# Side-chain replacements in an antibody Fv against a Micrococcales chorismate mutase domain

Target, a chorismate mutase domain-containing protein from Micrococcales: MTHPSPVGSEPLADIRTAIDRIDEDIIGLIGVREGWVEAAGKAKALSTEVVVETVDAPARVRQVIEVARARAAAAGASEDVVEATYRAMIGAFIELERGVHRTATEQS

Starting Fv: VH: QVQLQQSGPELVRPGVSVKISCKGSGYTFANYLMHWVKQSHAESLEWIGVIDPEYRGINYNQKFKDKATMTVDISSSTAYLELARLTSEDSAIYYCARFTYVYFALDYWGQGTLVTVSS VL: DIVMTQTPKFLLVSAGDKVTITCKASQSINNWLTWYQQKPGQSPKLLIYYAKSRYTGVPDRFTGSGYGTDFTFTISTVQAEDLAVYFCQQSATDSYTFGGGTKVEIK

The site is mostly helical and mixes charged residues (Arg62, Glu66, Arg87, Arg98, Arg102) with nonpolar ones (Pro58, Val61, Ile65, Ile94). A loop from Glu53 to Val55 adjoins it.

Binder residues carry H: for the heavy chain or L: for the light chain, and target residues have no prefix. Numbering is sequential along each chain. Each round makes one replacement in the parent, the best design so far. All structures and outcomes here are computed, and none has been tested experimentally.

## Round 1: L:Y96W

The predicted call on L:Y96W is no difference. L:Tyr96, in CDR-L3, only grazes Pro58 and Arg62, and tryptophan finds no lasting contact. The larger ring apparently fits without contributing. The parent stays.

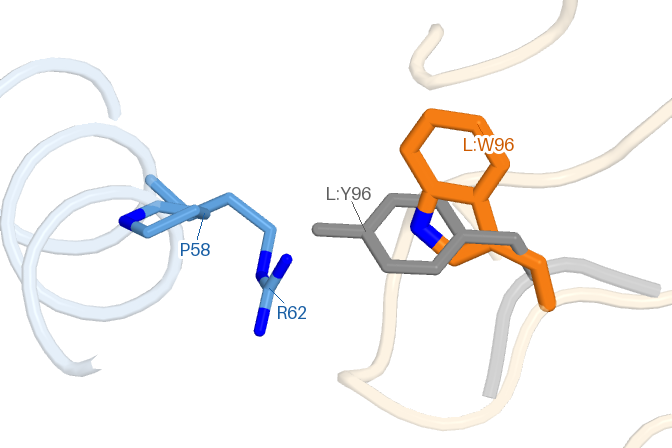
L:Y96W with Pro58 and Arg62, showing the old side chain in gray, the new one in orange and target residues in blue. The close-ups each come from a single predicted structure, whose polar contacts are dashed; some don't hold up in repeat predictions, and the text doesn't count them.

## Round 2: L:S91Q

Grafting L:S91Q onto the parent leaves its modelled grip on the target about the same. This CDR-L3 position hydrogen-bonds to Arg62 through its backbone, both before and after. The longer neutral side chain adds no contact, and serine is kept.

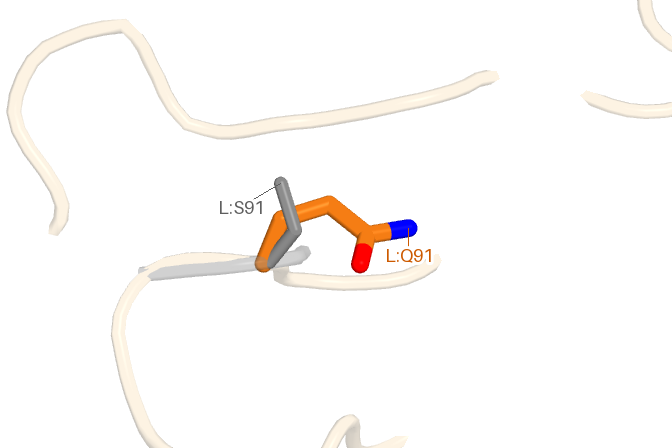
Close-up of L:S91Q, with no target residue near enough to draw.

## Round 3: H:Y55N

If H:Y55N is introduced, binding is expected to weaken. H:Tyr55, in CDR-H2, rests against Lys44, Arg98 and His101 and hydrogen-bonds to Glu97. Asparagine gives these up and touches Val52 instead. Neighboring H:Glu54 gains a salt bridge to Arg98 but loses its hold on Arg102. A small amide probably cannot replace the broad ring that lies across these side chains, and tyrosine stays.

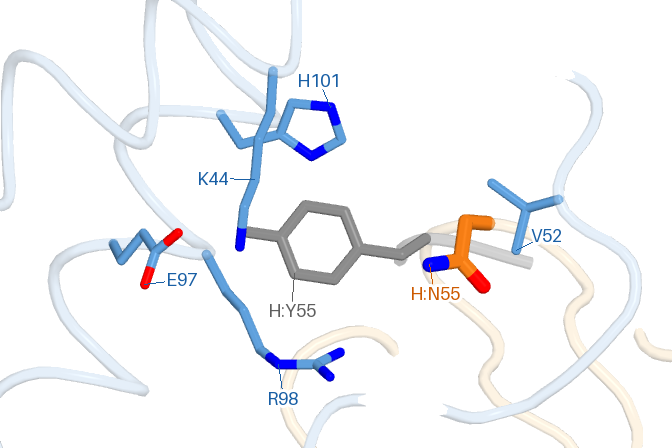
H:Y55N with Lys44, Val52, Glu97, Arg98 and His101.

## Round 4: L:Y96R

L:Y96R seems to hurt predicted binding. Arginine only brushes Pro58, where tyrosine brushed Arg62 as well. H:Leu33 loses its contact with Val55, H:Asn59 loses its hydrogen bond to the Val55 backbone, and L:Asp94 ends up near the like-charged Asp56. Since tryptophan is tolerated here, positive charge near Arg62 or the loss of a ring may be what unsettles the interface. The replacement is dropped.

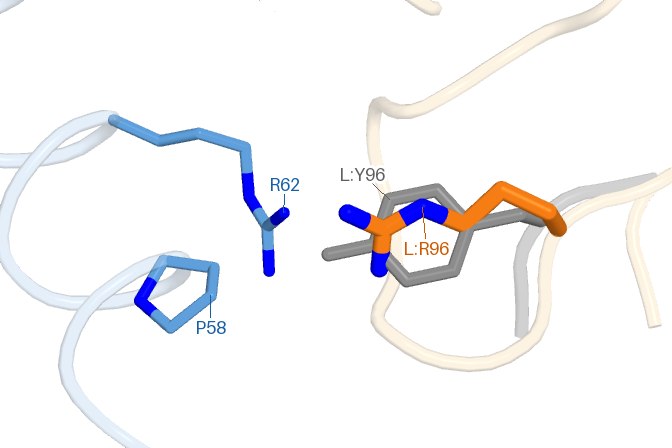
L:Y96R with Pro58 and Arg62.

## Round 5: H:T100D

For H:T100D, the computed result is a gain in binding over the parent. Neither threonine nor aspartate at this CDR-H3 position holds a steady contact with the target, though adjacent H:Tyr101 gains a hydrogen bond to Arg98. Aspartate might adjust the loop or complement the arginine-rich site from a distance, but the contacts leave the cause open. This variant becomes the parent.

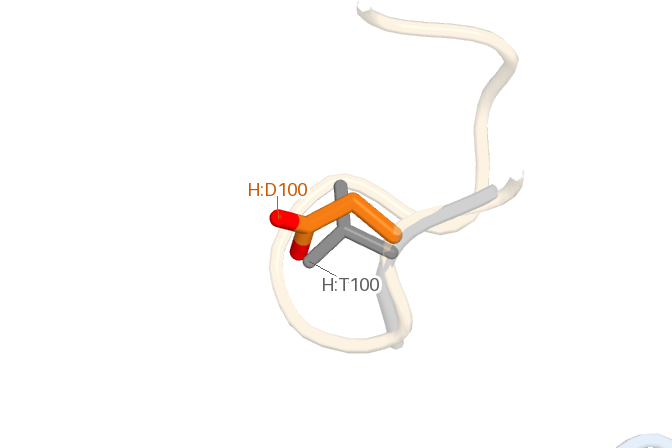
Close-up of H:T100D, with no target residue in drawing range.

## Round 6: H:Y101F

On H:Y101F, the prediction comes out better. The CDR-H3 ring stays against Ala57, Pro58, Val61 and Ile94, while the hydrogen bond to Arg98 goes with the hydroxyl. That bond is evidently dispensable. Phenylalanine plausibly suits this nonpolar patch because it has no polar group to strip of water on binding. It is carried forward alongside H:Asp100.

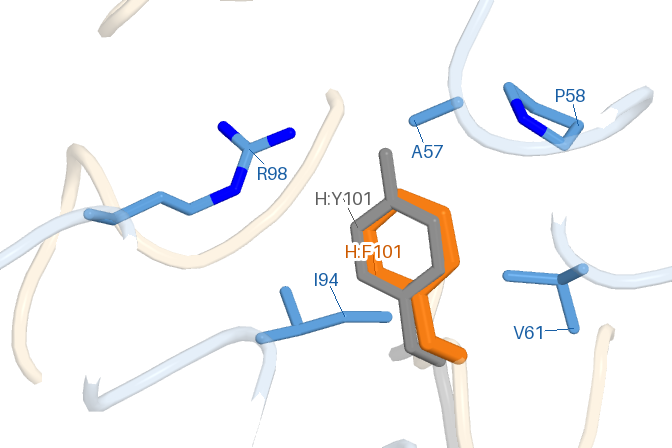
H:Y101F with Ala57, Pro58, Val61, Ile94 and Arg98.

## Round 7: L:S95D

Adding L:S95D to the parent makes no real change to its predicted grip. Neither side chain at this CDR-L3 position engages the target steadily, so the added charge has no evident partner. Serine remains.

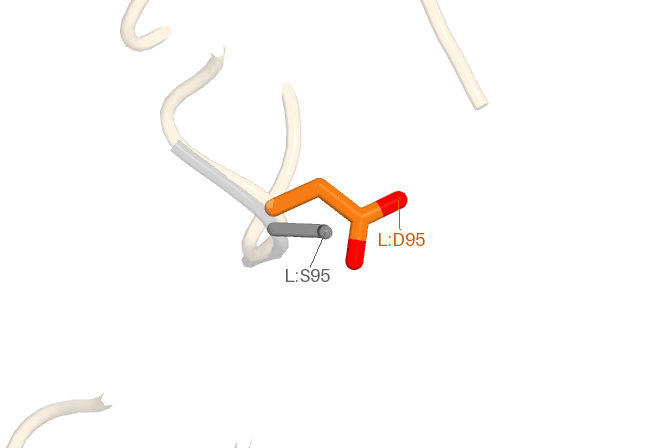
Close-up of L:S95D, with no target residue close enough to appear.

## Round 8: H:V102I

With H:V102I in place, binding is expected to stay about the same. H:Val102, in CDR-H3, lightly touches Arg87 and Gly91, and isoleucine settles more firmly against Gly91. The extra methylene seems to add too little buried surface to matter. The parent is unchanged.

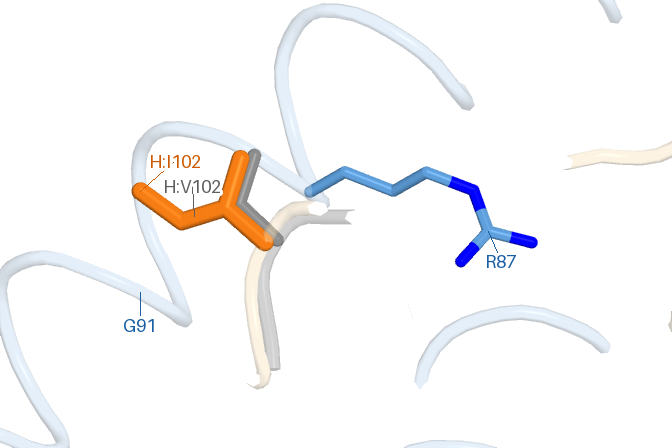
H:V102I with Arg87 and Gly91.

## Round 9: H:R56G

H:R56G appears not to matter for modelled binding. Arginine and glycine both have only a glancing contact with Val52, suggesting that this CDR-H2 side chain does little at the interface. The replacement is not adopted.

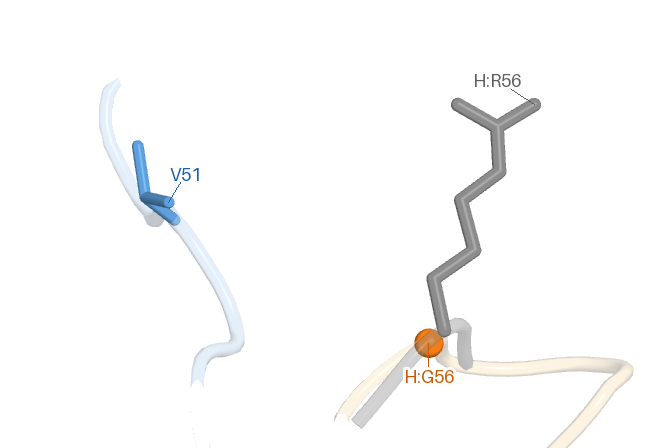
H:R56G with Val51.

## Round 10: H:D52I

The H:D52I variant shows a large loss in predicted binding relative to the parent. H:Asp52, in CDR-H2, forms a salt bridge with Arg98 and lies against Val55. With isoleucine, the Fv cannot be placed reliably on the target, so its new contacts are unknown. A branched hydrocarbon cannot pair with arginine, which probably accounts for much of the loss. Aspartate stays.

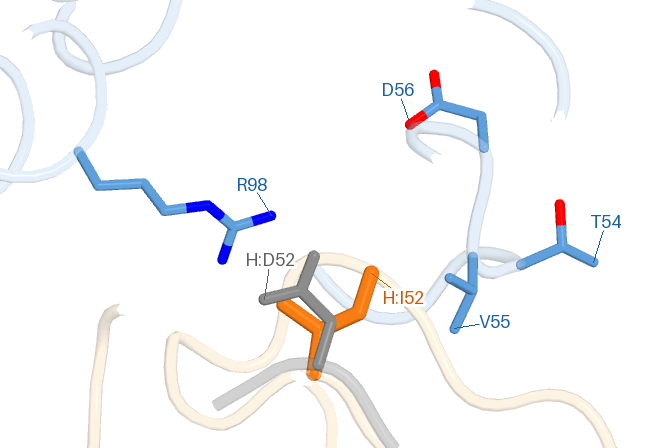
H:D52I laid onto the parent's pose, with Thr54, Val55, Asp56 and Arg98.

## Round 11: L:D94Q

The computed verdict on L:D94Q is no difference. The CDR-L3 salt bridge to Arg62 gives way to faint contacts with Val55 and Arg62, and H:Phe101 gains contact with Arg98. Either the bridge is worth little or the new packing offsets its loss. The parent keeps aspartate.

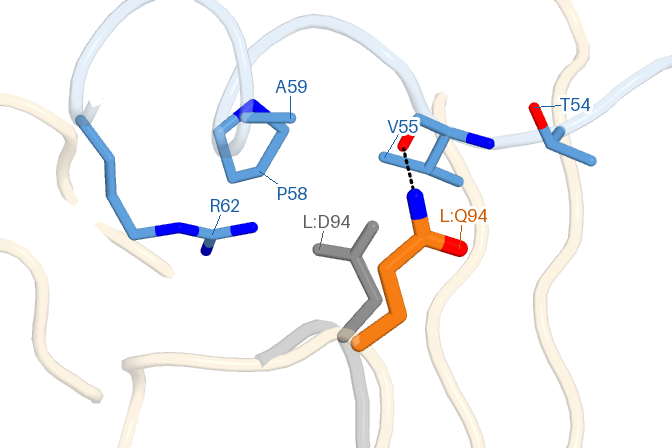
L:D94Q with Thr54, Val55, Pro58, Ala59 and Arg62.

## Round 12: L:S91R

Putting L:S91R into the parent loosens its modelled grip. The backbone hydrogen bond to Arg62 survives, but H:Asp52 loses contact with Val55. Glutamine was tolerated here, so arginine's positive charge near Arg62, or its still greater size, may be responsible. The replacement is discarded.

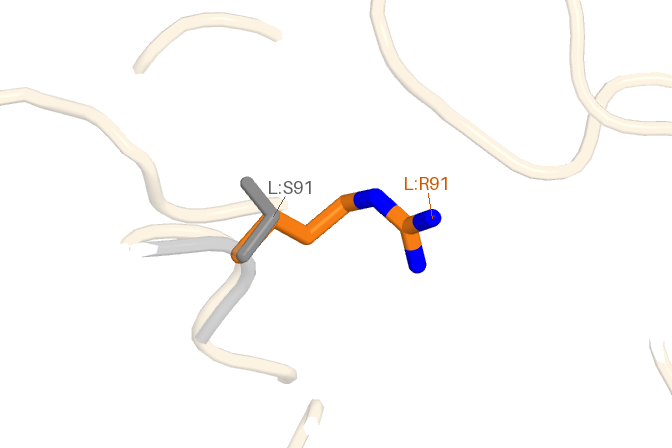
Close-up of L:S91R, with no target residue near enough to show.

## Round 13: L:W32A

If L:W32A is made, binding is predicted to weaken sharply. L:Trp32, in CDR-L1, lies against Arg62, Ile65 and Arg87 and hydrogen-bonds to Glu66. Alanine holds none of these. L:Asn31 gains a hydrogen bond to Arg87, but H:Leu33 and H:Asn59 lose their Val55 contacts, and the backbone bond from H:Ile58 to Glu53 breaks. The indole, with its broad face and hydrogen-bond donor, likely anchors the whole Fv. Tryptophan is retained.

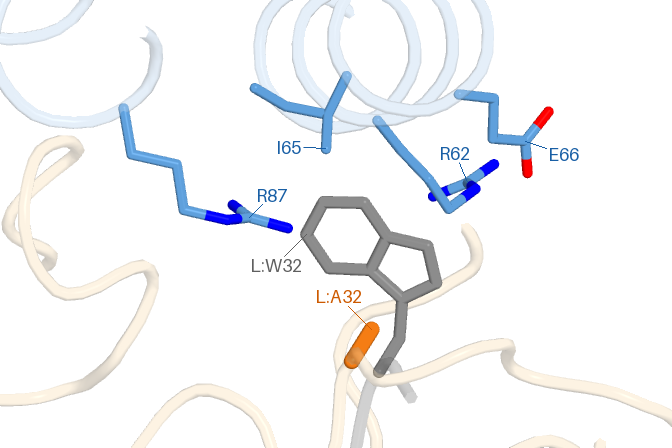
L:W32A with Arg62, Ile65, Glu66 and Arg87.

## Round 14: H:G57I

H:G57I looks harmful to computed binding. H:Gly57, in CDR-H2, skims the loop from Glu53 to Val55. Isoleucine presses against Asp56, while H:Leu33, H:Val50 and H:Asp52 all lose Val55, and L:Asp94 comes close to Asp56's like charge. The added bulk probably pushes the target loop out of its seat. Glycine stays.

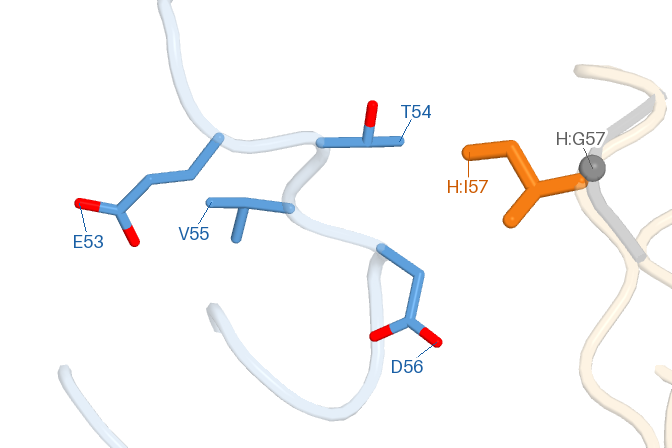
H:G57I with Glu53, Thr54, Val55 and Asp56.

## Round 15: L:Y50A

For L:Y50A, predicted binding comes out ahead of the parent's. L:Tyr50, in CDR-L2, rests against Arg87 and hydrogen-bonds to it, whereas alanine only grazes Glu83 and Arg87. H:Val102 now packs against Arg87, and H:Tyr32 loses its hydrogen bond to Glu95. Removing the ring may let Arg87 settle against CDR-H3, though the contacts alone do not establish why this exchange is favorable. The variant becomes the parent.

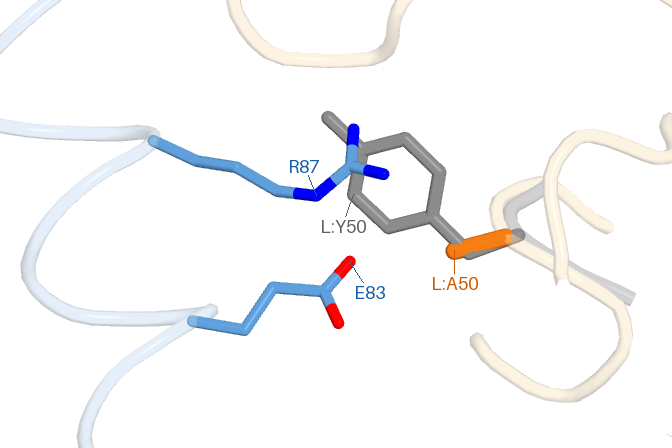
L:Y50A with Glu83 and Arg87.

## Round 16: H:Y55F

The predicted call on H:Y55F is no difference. Phenylalanine keeps the contacts with Lys44, Arg98 and His101 and loses the hydrogen bond to Glu97. Together with the asparagine result, this suggests that the ring matters more than its hydroxyl. The parent keeps tyrosine.

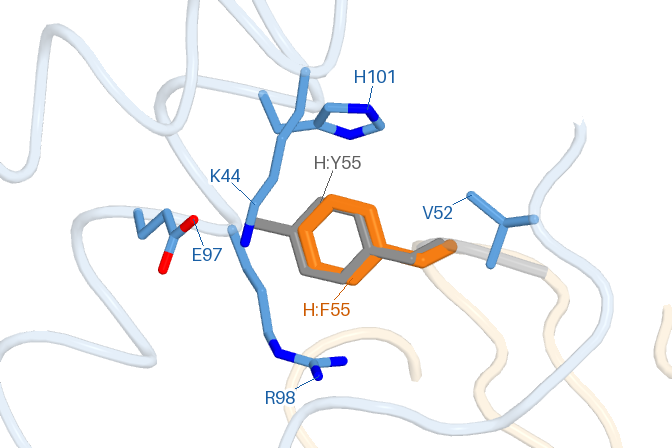
H:Y55F with Lys44, Val52, Glu97, Arg98 and His101.

## The resulting design

The best design carries H:T100D, H:Y101F and L:Y50A. It is predicted to bind far better than the starting Fv, and its interface is modelled with confidence.

Final Fv: VH: QVQLQQSGPELVRPGVSVKISCKGSGYTFANYLMHWVKQSHAESLEWIGVIDPEYRGINYNQKFKDKATMTVDISSSTAYLELARLTSEDSAIYYCARFDFVYFALDYWGQGTLVTVSS VL: DIVMTQTPKFLLVSAGDKVTITCKASQSINNWLTWYQQKPGQSPKLLIYAAKSRYTGVPDRFTGSGYGTDFTFTISTVQAEDLAVYFCQQSATDSYTFGGGTKVEIK

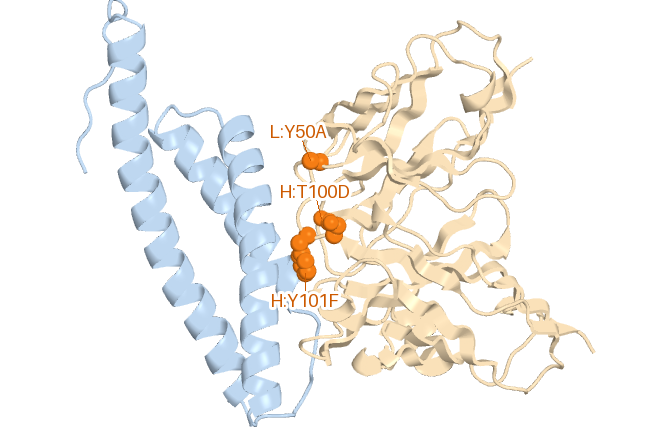
The whole final complex, with the target in pale blue, the binder in pale orange and side chains that differ from the start as orange spheres.

## What the predictions favor against this target

The clearest anchors are the carboxylate of H:Asp52, paired with Arg98, and the indole of L:Trp32, set among Arg62, Ile65, Glu66 and Arg87. The predictions also favor an aromatic ring at H:55 and phenylalanine over tyrosine at H:101, where the target offers a nonpolar patch. They prefer alanine to tyrosine at L:50, beside Arg87, and aspartate to threonine at H:100, for reasons that are less clear.

Glycine at H:57 appears to leave room for the target loop, and contacts with Val55 slip in several variants predicted to bind less well. The predictions argue against bulk at H:57, arginine at L:91 or L:96, a small amide at H:55, and stripping either anchor of its chemistry. Individual polar contacts vary in worth: the salt bridge from L:Asp94 and the hydrogen bond from H:Tyr55 can each go with little computed effect.